Biochemist: The target is Defective in cullin neddylation protein from Polyporales fungi, possibly just one domain.

Target sequence: MPPKRKRADESVATTTRTTRSSARAMSVDTAPSVASASTPVNTMSTLSEVEGEADEPPPPKKGRAKKGGTSRAKGKNKIQPTTANEAQSQDVNDNEPSTSNNTKSKKRAPEPYTPAGAASLFSSYTDPDDLNVIGPEGFERLCSDMDISLEGALPLVLAWQMNASEMAKISKDEWQTGMEELQIACLEYLALALHDVEDMLLLNKPPLKHPAVTPARTKKKTVPSEPYNRVRYWKYAADTNKAFSELYSYCFNLAKPAGARNIDMETASAFWSVLVVPQYPVMKEMLEFINDKGTYKGVNKDLWSMILEFCRTIQPDLSNYDADGAWPTMIDNFVEWKTSRSKVDREEPAAPMDVDE

Starting minibinder, 77 residues: QFFFRFLNAADDSEQFQAILRLRLLFRYYFRIFQDIIEKARRRSGGGDDDEVEEIIREFEARLEEMFERKIKKILRQ

Predicted starting complex, target first:
Amino acid sequence: MPPKRKRADESVATTTRTTRSSARAMSVDTAPSVASASTPVNTMSTLSEVEGEADEPPPPKKGRAKKGGTSRAKGKNKIQPTTANEAQSQDVNDNEPSTSNNTKSKKRAPEPYTPAGAASLFSSYTDPDDLNVIGPEGFERLCSDMDISLEGALPLVLAWQMNASEMAKISKDEWQTGMEELQIACLEYLALALHDVEDMLLLNKPPLKHPAVTPARTKKKTVPSEPYNRVRYWKYAADTNKAFSELYSYCFNLAKPAGARNIDMETASAFWSVLVVPQYPVMKEMLEFINDKGTYKGVNKDLWSMILEFCRTIQPDLSNYDADGAWPTMIDNFVEWKTSRSKVDREEPAAPMDVDE
Amino acid sequence: QFFFRFLNAADDSEQFQAILRLRLLFRYYFRIFQDIIEKARRRSGGGDDDEVEEIIREFEARLEEMFERKIKKILRQ
Repeated sequence: MPPKRKRADESVATTTRTTRSSARAMSVDTAPSVASASTPVNTMSTLSEVEGEADEPPPPKKGRAKKGGTSRAKGKNKIQPTTANEAQSQDVNDNEPSTSNNTKSKKRAPEPYTPAGAASLFSSYTDPDDLNVIGPEGFERLCSDMDISLEGALPLVLAWQMNASEMAKISKDEWQTGMEELQIACLEYLALALHDVEDMLLLNKPPLKHPAVTPARTKKKTVPSEPYNRVRYWKYAADTNKAFSELYSYCFNLAKPAGARNIDMETASAFWSVLVVPQYPVMKEMLEFINDKGTYKGVNKDLWSMILEFCRTIQPDLSNYDADGAWPTMIDNFVEWKTSRSKVDREEPAAPMDVDE
Repeated sequence: QFFFRFLNAADDSEQFQAILRLRLLFRYYFRIFQDIIEKARRRSGGGDDDEVEEIIREFEARLEEMFERKIKKILRQ
């Protein structure tokens, strides 16, 4: 085994990849002084705890436009609210003809977006104690009514498209801006827009074809019915790696407690499982390594970014990994762990020996 | 570390990943729970801390039971 290059804890060396090495030192360092200030919040650090840092919202300060545009042709019908009852989520009587009848009147053309229509939809999901926000329970119902699983990436794509500042919440202004950008006032097209983005950015499916590309022999814009404004979708399609990087970076802020610098490792692992694993199988092994070691407690922004860079640039067989590069220590340790497992697998014959380890 | 023990019980990578995705679901339900607690505290104004504590205990138990059941279903496959 080639020895790992020391990363540079020696101050200087680390500078070489300040962008990366510094993160190394910090990323494993979750400890913190946090408790310094008034910290009550670090109260629950047990397992599920961290996720419960009941934080406040950072004041929603991001009003950035999101891109919208997922194409999932799933016009799911309205689904029952899913309240937290799994059993109920399926109550949708499949096959109920009414859905297949399509409610017909025939697919009437979707109504045009209006601010009032979008606002009315928002009001169906607001917190009874605060009509200016969809709170966590409303967020769950919203996802359920779109047939979107909270175990997948689509709720994160939804938050991204609304530029939400907190997980599981959408403020009135965030909703208004996001739905106006997408030109949507119904859940069927919102769900479609979210699926279109997931297909392209997370599942590696080919982008939709731009209408102008289909042979518009008649030159008309008879391509009619885009179900929502796809301007942003086409921008994503023009550079899907950049679009995914934006979603991925946004998710760091969504997952991080307000005022904190790090995400706890359990939360980061869950996010990676829905964001990165679909495109980069090596991330499955990274998650197994993290669990086997059990010593990494949190993820700072640099480590978060370097995980994606690793997945994008290092070959799955690790053949181009440079231990002298400026990779964070956790990633160096993963590479050593994966390499060692490969040798063990080949060595088994020596033993029926219980295999090492 | 409620999930740690179950991750170690997974028999293959697919079960492991399915359990990891349940952590994301758990974060959403935990946010719902925090919201319920906060509302209960506002309503009690104080003298009802016992009621708030009972709500906390009940919700925690239900949440754990629900997630154990989901995990057990995954491990059975």

Where is the site?

Structural biologist: The binder's second helix lies across target Phe139, Leu150, Met167, Phe271 and Val274, a hydrophobic surface bordered by acidic residues. Its first helix reaches target Asn291. Every structure and binding effect here, however believable, is computed rather than measured.

Biochemist: What happens when the binder changes serine 13 to asparagine, arginine 21 to tyrosine, phenylalanine 26 to leucine and lysine 70 to glutamine?

Structural biologist: Computed binding goes down sharply. In a different pose, the binder loses Ser13's hydrogen bond to target Glu288 and Arg21's packing on target Val274. Its Gln70 hydrogen-bonds to target Glu151, apparently too little compensation.

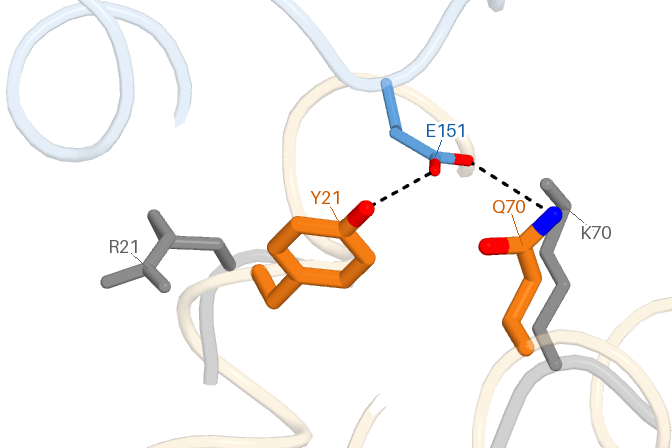
Arginine 21 to tyrosine and lysine 70 to glutamine near target Glu151, with old side chains gray, new ones orange and target residues blue. Throughout, dashed lines are the polar contacts of just the one model drawn; the text follows the consensus of the predictions, so the two can differ.

Biochemist: Leucine 7 to histidine, tyrosine 28 to glutamine, phenylalanine 30 to leucine and aspartate 35 to methionine?

Structural biologist: This mutant is strongly disfavored by the calculation, with no reliable placement. Binder Tyr28 normally nestles against target Phe139, Leu150, Met167 and Ala168, which a smaller, polar glutamine may cover poorly.

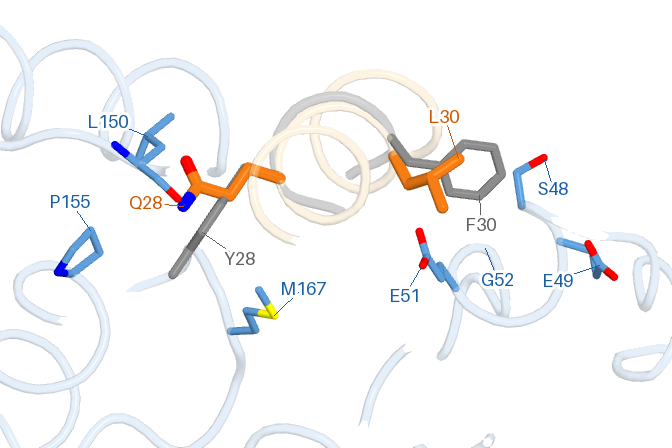
Tyrosine 28 to glutamine and phenylalanine 30 to leucine, overlaid on the earlier pose near target Leu150 and Met167.

Biochemist: Arginine 27 to glutamine with glutamate 64 to arginine?

Structural biologist: The pair is predicted to strengthen binding and becomes the current lead. Binder Gln27 retains the packing on target Met167 and Thr267 and adds a hydrogen bond to Thr267, though binder Tyr29 loses one to target Glu140. A neutral amide plausibly suits this spot, but the non-contacting Arg64 could also contribute.

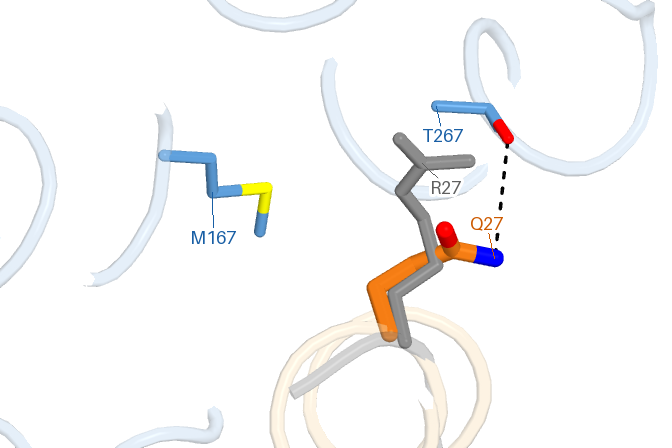
Arginine 27 to glutamine beside target Met167 and Thr267.

Biochemist: On that lead, leucine 24 to phenylalanine, glutamine 34 to methionine, arginine 41 to leucine and arginine 42 to tyrosine?

Structural biologist: The predicted effect is negative. Binder Phe24 keeps leucine's neighbors, including target Phe271 and Val274, and reaches others, but the pose changes, perhaps to accommodate the ring. The other new residues make no lasting contact.

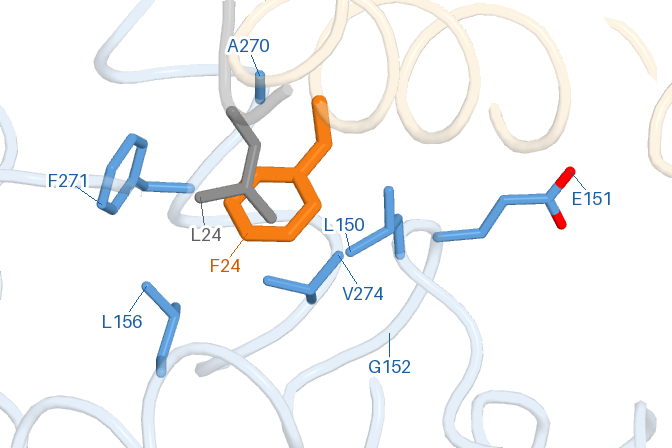
Leucine 24 to phenylalanine among target Leu156, Phe271 and Val274.

Biochemist: Tyrosine 28 to glutamine with phenylalanine 33 to proline?

Structural biologist: They are predicted to destabilize the complex severely, leaving the pose uncertain. The binder again gives up Tyr28's ring, and proline, lacking a backbone amide hydrogen, may also disrupt the second helix.

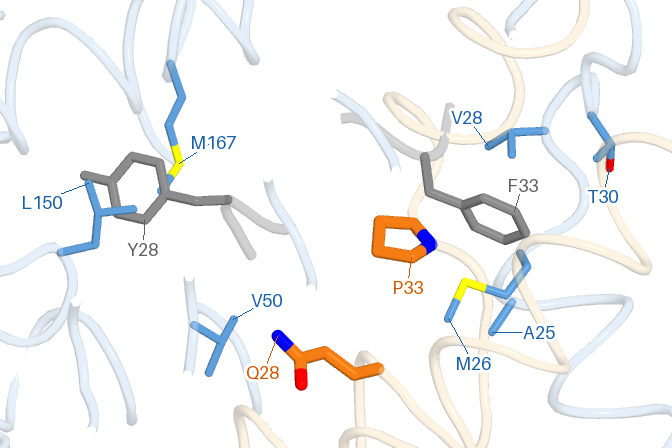
Tyrosine 28 to glutamine and phenylalanine 33 to proline, overlaid on the earlier pose near target Val50, Leu150 and Met167.

Biochemist: Arginine 21 to glutamine, leucine 25 to phenylalanine, phenylalanine 33 to tyrosine and isoleucine 55 to glutamine?

Structural biologist: Computed binding goes down steeply, and the pose changes. Binder Gln21 only grazes target Val274, where arginine rested. Binder Phe25 stays against target Leu150 and Glu151, and binder Tyr33 reaches target Glu51.

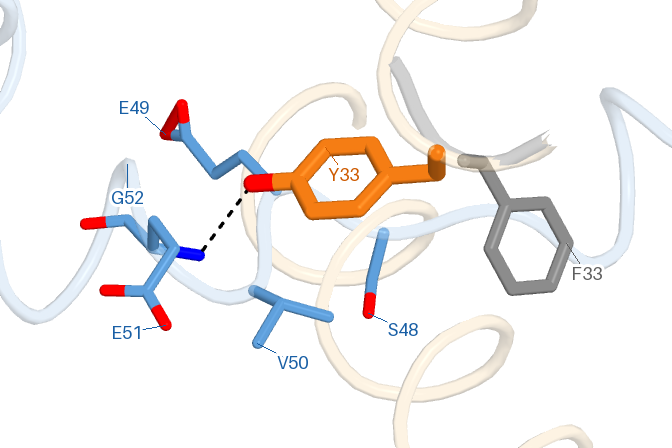
Phenylalanine 33 to tyrosine near target Val50 and Glu51.

Biochemist: Arginine 21 to serine, leucine 25 to methionine, arginine 43 to lysine and isoleucine 55 to threonine?

Structural biologist: This set is predicted to weaken binding greatly, despite a salt bridge from binder Lys43 to target Asp129. Binder Met25 keeps leucine's partners, but Ser21 trades target Val274 for Glu151. That loss is a recurring suspect, although both this mutant and the previous one also replace binder Ile55.

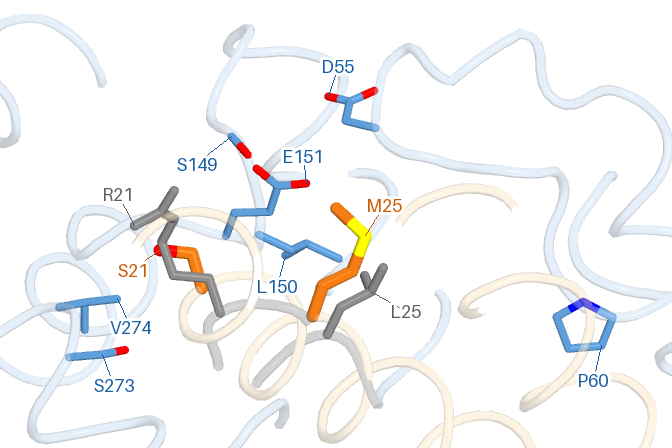
Leucine 25 to methionine and arginine 21 to serine near target Leu150, Glu151 and Val274.

Biochemist: Leucine 7 to methionine, glutamine 17 to isoleucine, arginine 23 to alanine and phenylalanine 30 to histidine?

Structural biologist: The calculation favors this mutant, which becomes the current lead. Binder Met7 stays on target Asn291, Ile17 adds hydrophobic contact with target Val277, and His30 settles against target Val41 and Asn42. Binder Ala23 relinquishes target Glu266, which now meets binder Phe3, perhaps because removing arginine makes room. No single mutation can take the credit.

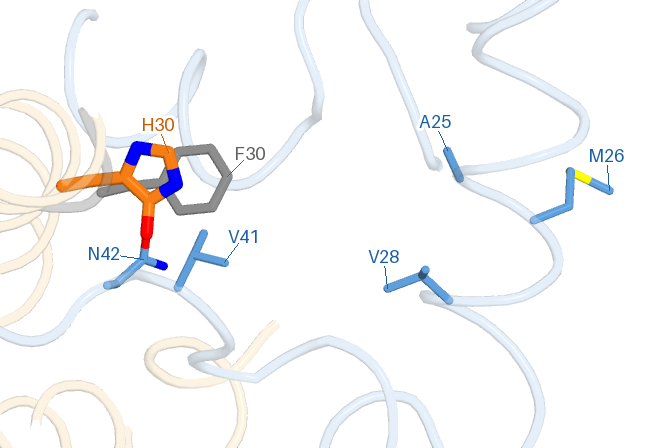
Phenylalanine 30 to histidine near target Val41 and Asn42.

Biochemist: From there, phenylalanine 33 to alanine with phenylalanine 59 to arginine?

Structural biologist: Computed binding is essentially unchanged, so the lead stays. Binder Phe33's contact with target Met44 disappears and seems dispensable, while binder Arg59 merely brushes target Val50 and Glu51.

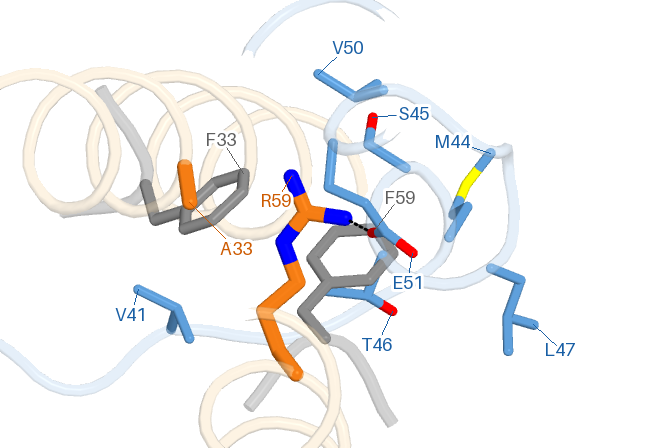
Phenylalanine 59 to arginine and phenylalanine 33 to alanine near target Met44, Val50 and Glu51.

Biochemist: Arginine 21 to lysine with arginine 31 to glycine?

Structural biologist: The predicted effect is neutral. Binder Lys21 preserves the packing on target Val274, suggesting that either long, basic side chain serves. Binder Gly31 loses most of arginine's contact with target Pro136 and Met167, at little apparent cost.

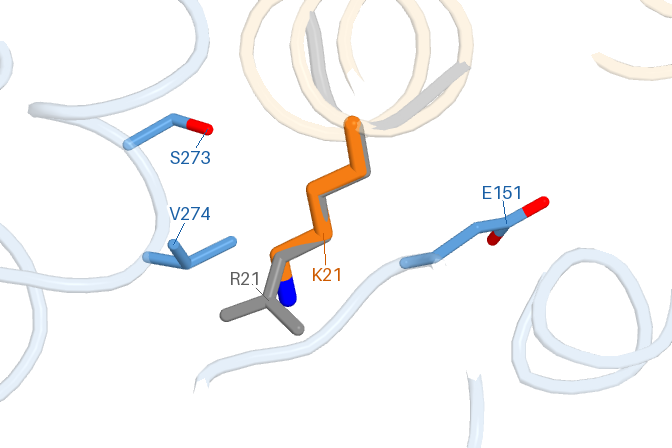
Arginine 21 to lysine near target Glu151, Ser273 and Val274.

Biochemist: Phenylalanine 2 to proline with phenylalanine 26 to methionine?

Structural biologist: The calculation shows no preference. The binder's first helix loses its backbone hydrogen bonds to target Glu266, and Met26 touches target Leu47 instead of Asn42. A new salt bridge from binder Lys70 to target Glu151 may compensate.

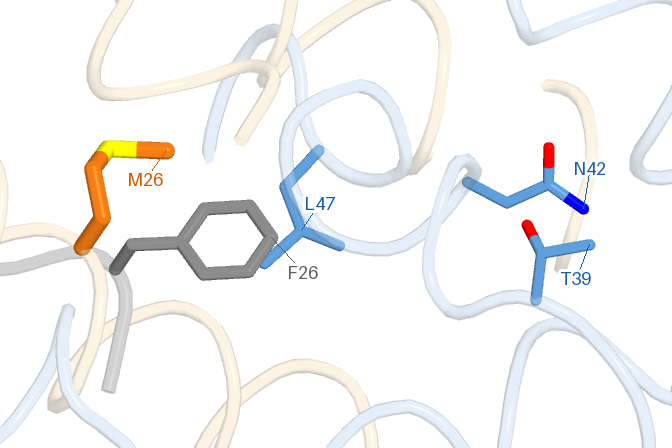
Phenylalanine 26 to methionine near target Asn42 and Leu47.

Biochemist: Asparagine 8 to leucine, leucine 20 to alanine, tyrosine 29 to phenylalanine and isoleucine 32 to tryptophan?

Structural biologist: Together they are predicted to destabilize the complex. Binder Leu8 cannot reproduce asparagine's hydrogen bond to target Asn291, Ala20 loses target Ser269 and Leu287, and Trp32 loses target Glu140. Any of these could matter.

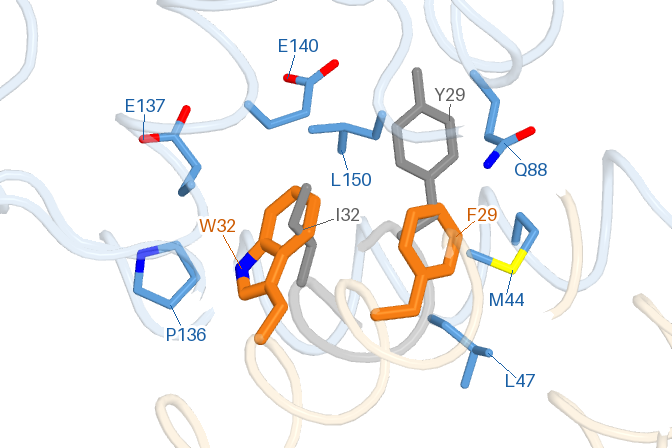
Isoleucine 32 to tryptophan and tyrosine 29 to phenylalanine near target Pro136, Glu137 and Glu140.

Biochemist: Leucine 25 to tyrosine with phenylalanine 59 to tryptophan?

Structural biologist: Computed binding holds about level. Binder Tyr25 keeps target Leu150 and Glu151, and binder Trp59 finds target Pro59 and Pro60. Bulk at binder position 25 is therefore unlikely to explain the earlier losses alone.

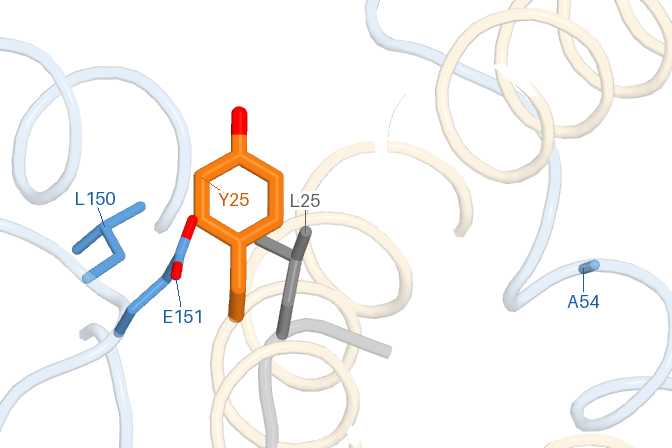
Leucine 25 to tyrosine beside target Leu150 and Glu151.

Biochemist: Alanine 61 to histidine with arginine 69 to lysine?

Structural biologist: The predicted effect is negligible. Binder His61 makes no lasting contact, and Lys69 drops arginine's salt bridge to target Glu51, which seems to contribute little.

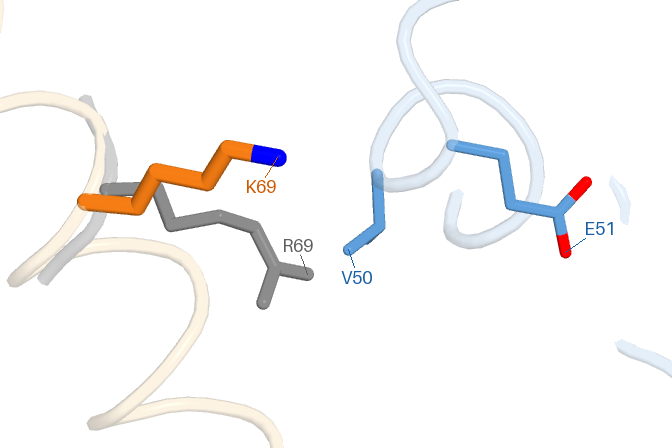
Arginine 69 to lysine near target Val50 and Glu51.

Biochemist: Phenylalanine 4 to valine, methionine 7 to phenylalanine, leucine 20 to alanine and arginine 21 to glutamine?

Structural biologist: This mutant is disfavored by the calculation. Binder Val4 loses the ring's packing on target Met265, Glu266 and Ser269, while binder Ala20 and Gln21 only skim the target around Ser273. Binder Phe7 gains a backbone hydrogen bond to target Asn291, but the lost packing probably outweighs it.

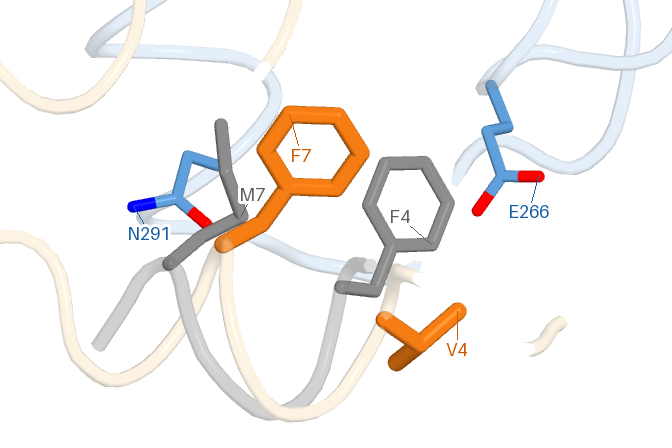
Phenylalanine 4 to valine and methionine 7 to phenylalanine near target Glu266 and Asn291.

Biochemist: Aspartate 11 to serine, tyrosine 28 to isoleucine, arginine 31 to methionine and lysine 70 to tyrosine?

Structural biologist: Computed binding goes down. Binder Ile28 retains tyrosine's hydrophobic partners except target Ala168, which binder Met31 picks up. Binder Tyr70 loses lysine's hydrogen bond to the backbone of target Glu51. A pose survives, so isoleucine may replace Tyr28 better than glutamine does, though the accompanying mutations differ.

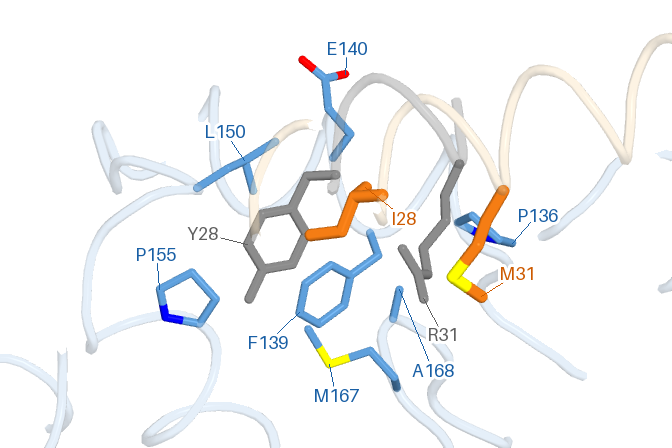
Tyrosine 28 to isoleucine and arginine 31 to methionine near target Phe139, Leu150, Met167 and Ala168.

Biochemist: Which design comes out best?

Structural biologist: The current lead, carrying Met7, Ile17, Ala23, Gln27, His30 and Arg64. It is predicted to bind more strongly than the start, with a confidently modelled interface.

Its sequence: QFFFRFMNAADDSEQFIAILRLALLFQYYHRIFQDIIEKARRRSGGGDDDEVEEIIREFEARLREMFERKIKKILRQ

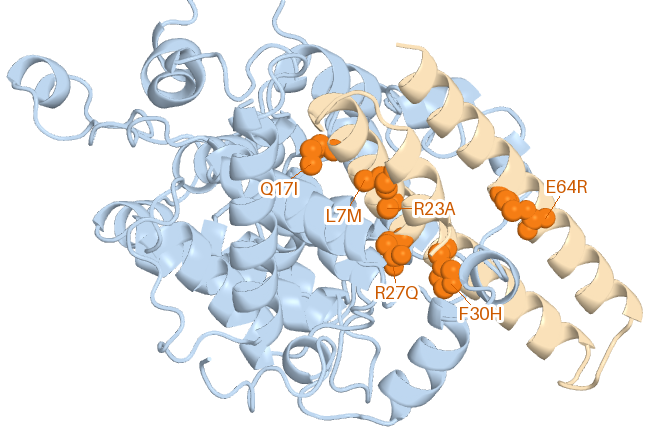
The final complex, with the target pale blue, the binder pale orange and side chains that differ from the start as orange spheres.

Biochemist: So what does this target want?

Structural biologist: The predictions favor a helix presenting Tyr28 to the target's Phe139, Leu150 and Met167 patch, Leu24 to target Phe271 and Val274, and Leu20 to target Ser273 and Leu287. Binder position 21 appears to need arginine or lysine against target Val274. The favored design also sets Gln27 against target Thr267, Ile17 against target Val277 and His30 against target Val41, with a small residue at 23. Its first helix offers Phe4 to target Met265 and Asn8 to target Asn291.

Binder positions 25, 31, 33, 59 and 69 look more tolerant. The predictions argue against glutamine at 28, alanine at 20, uncharged residues at 21 and proline within the second helix. Since the mutations come in groups, each of these preferences remains an inference.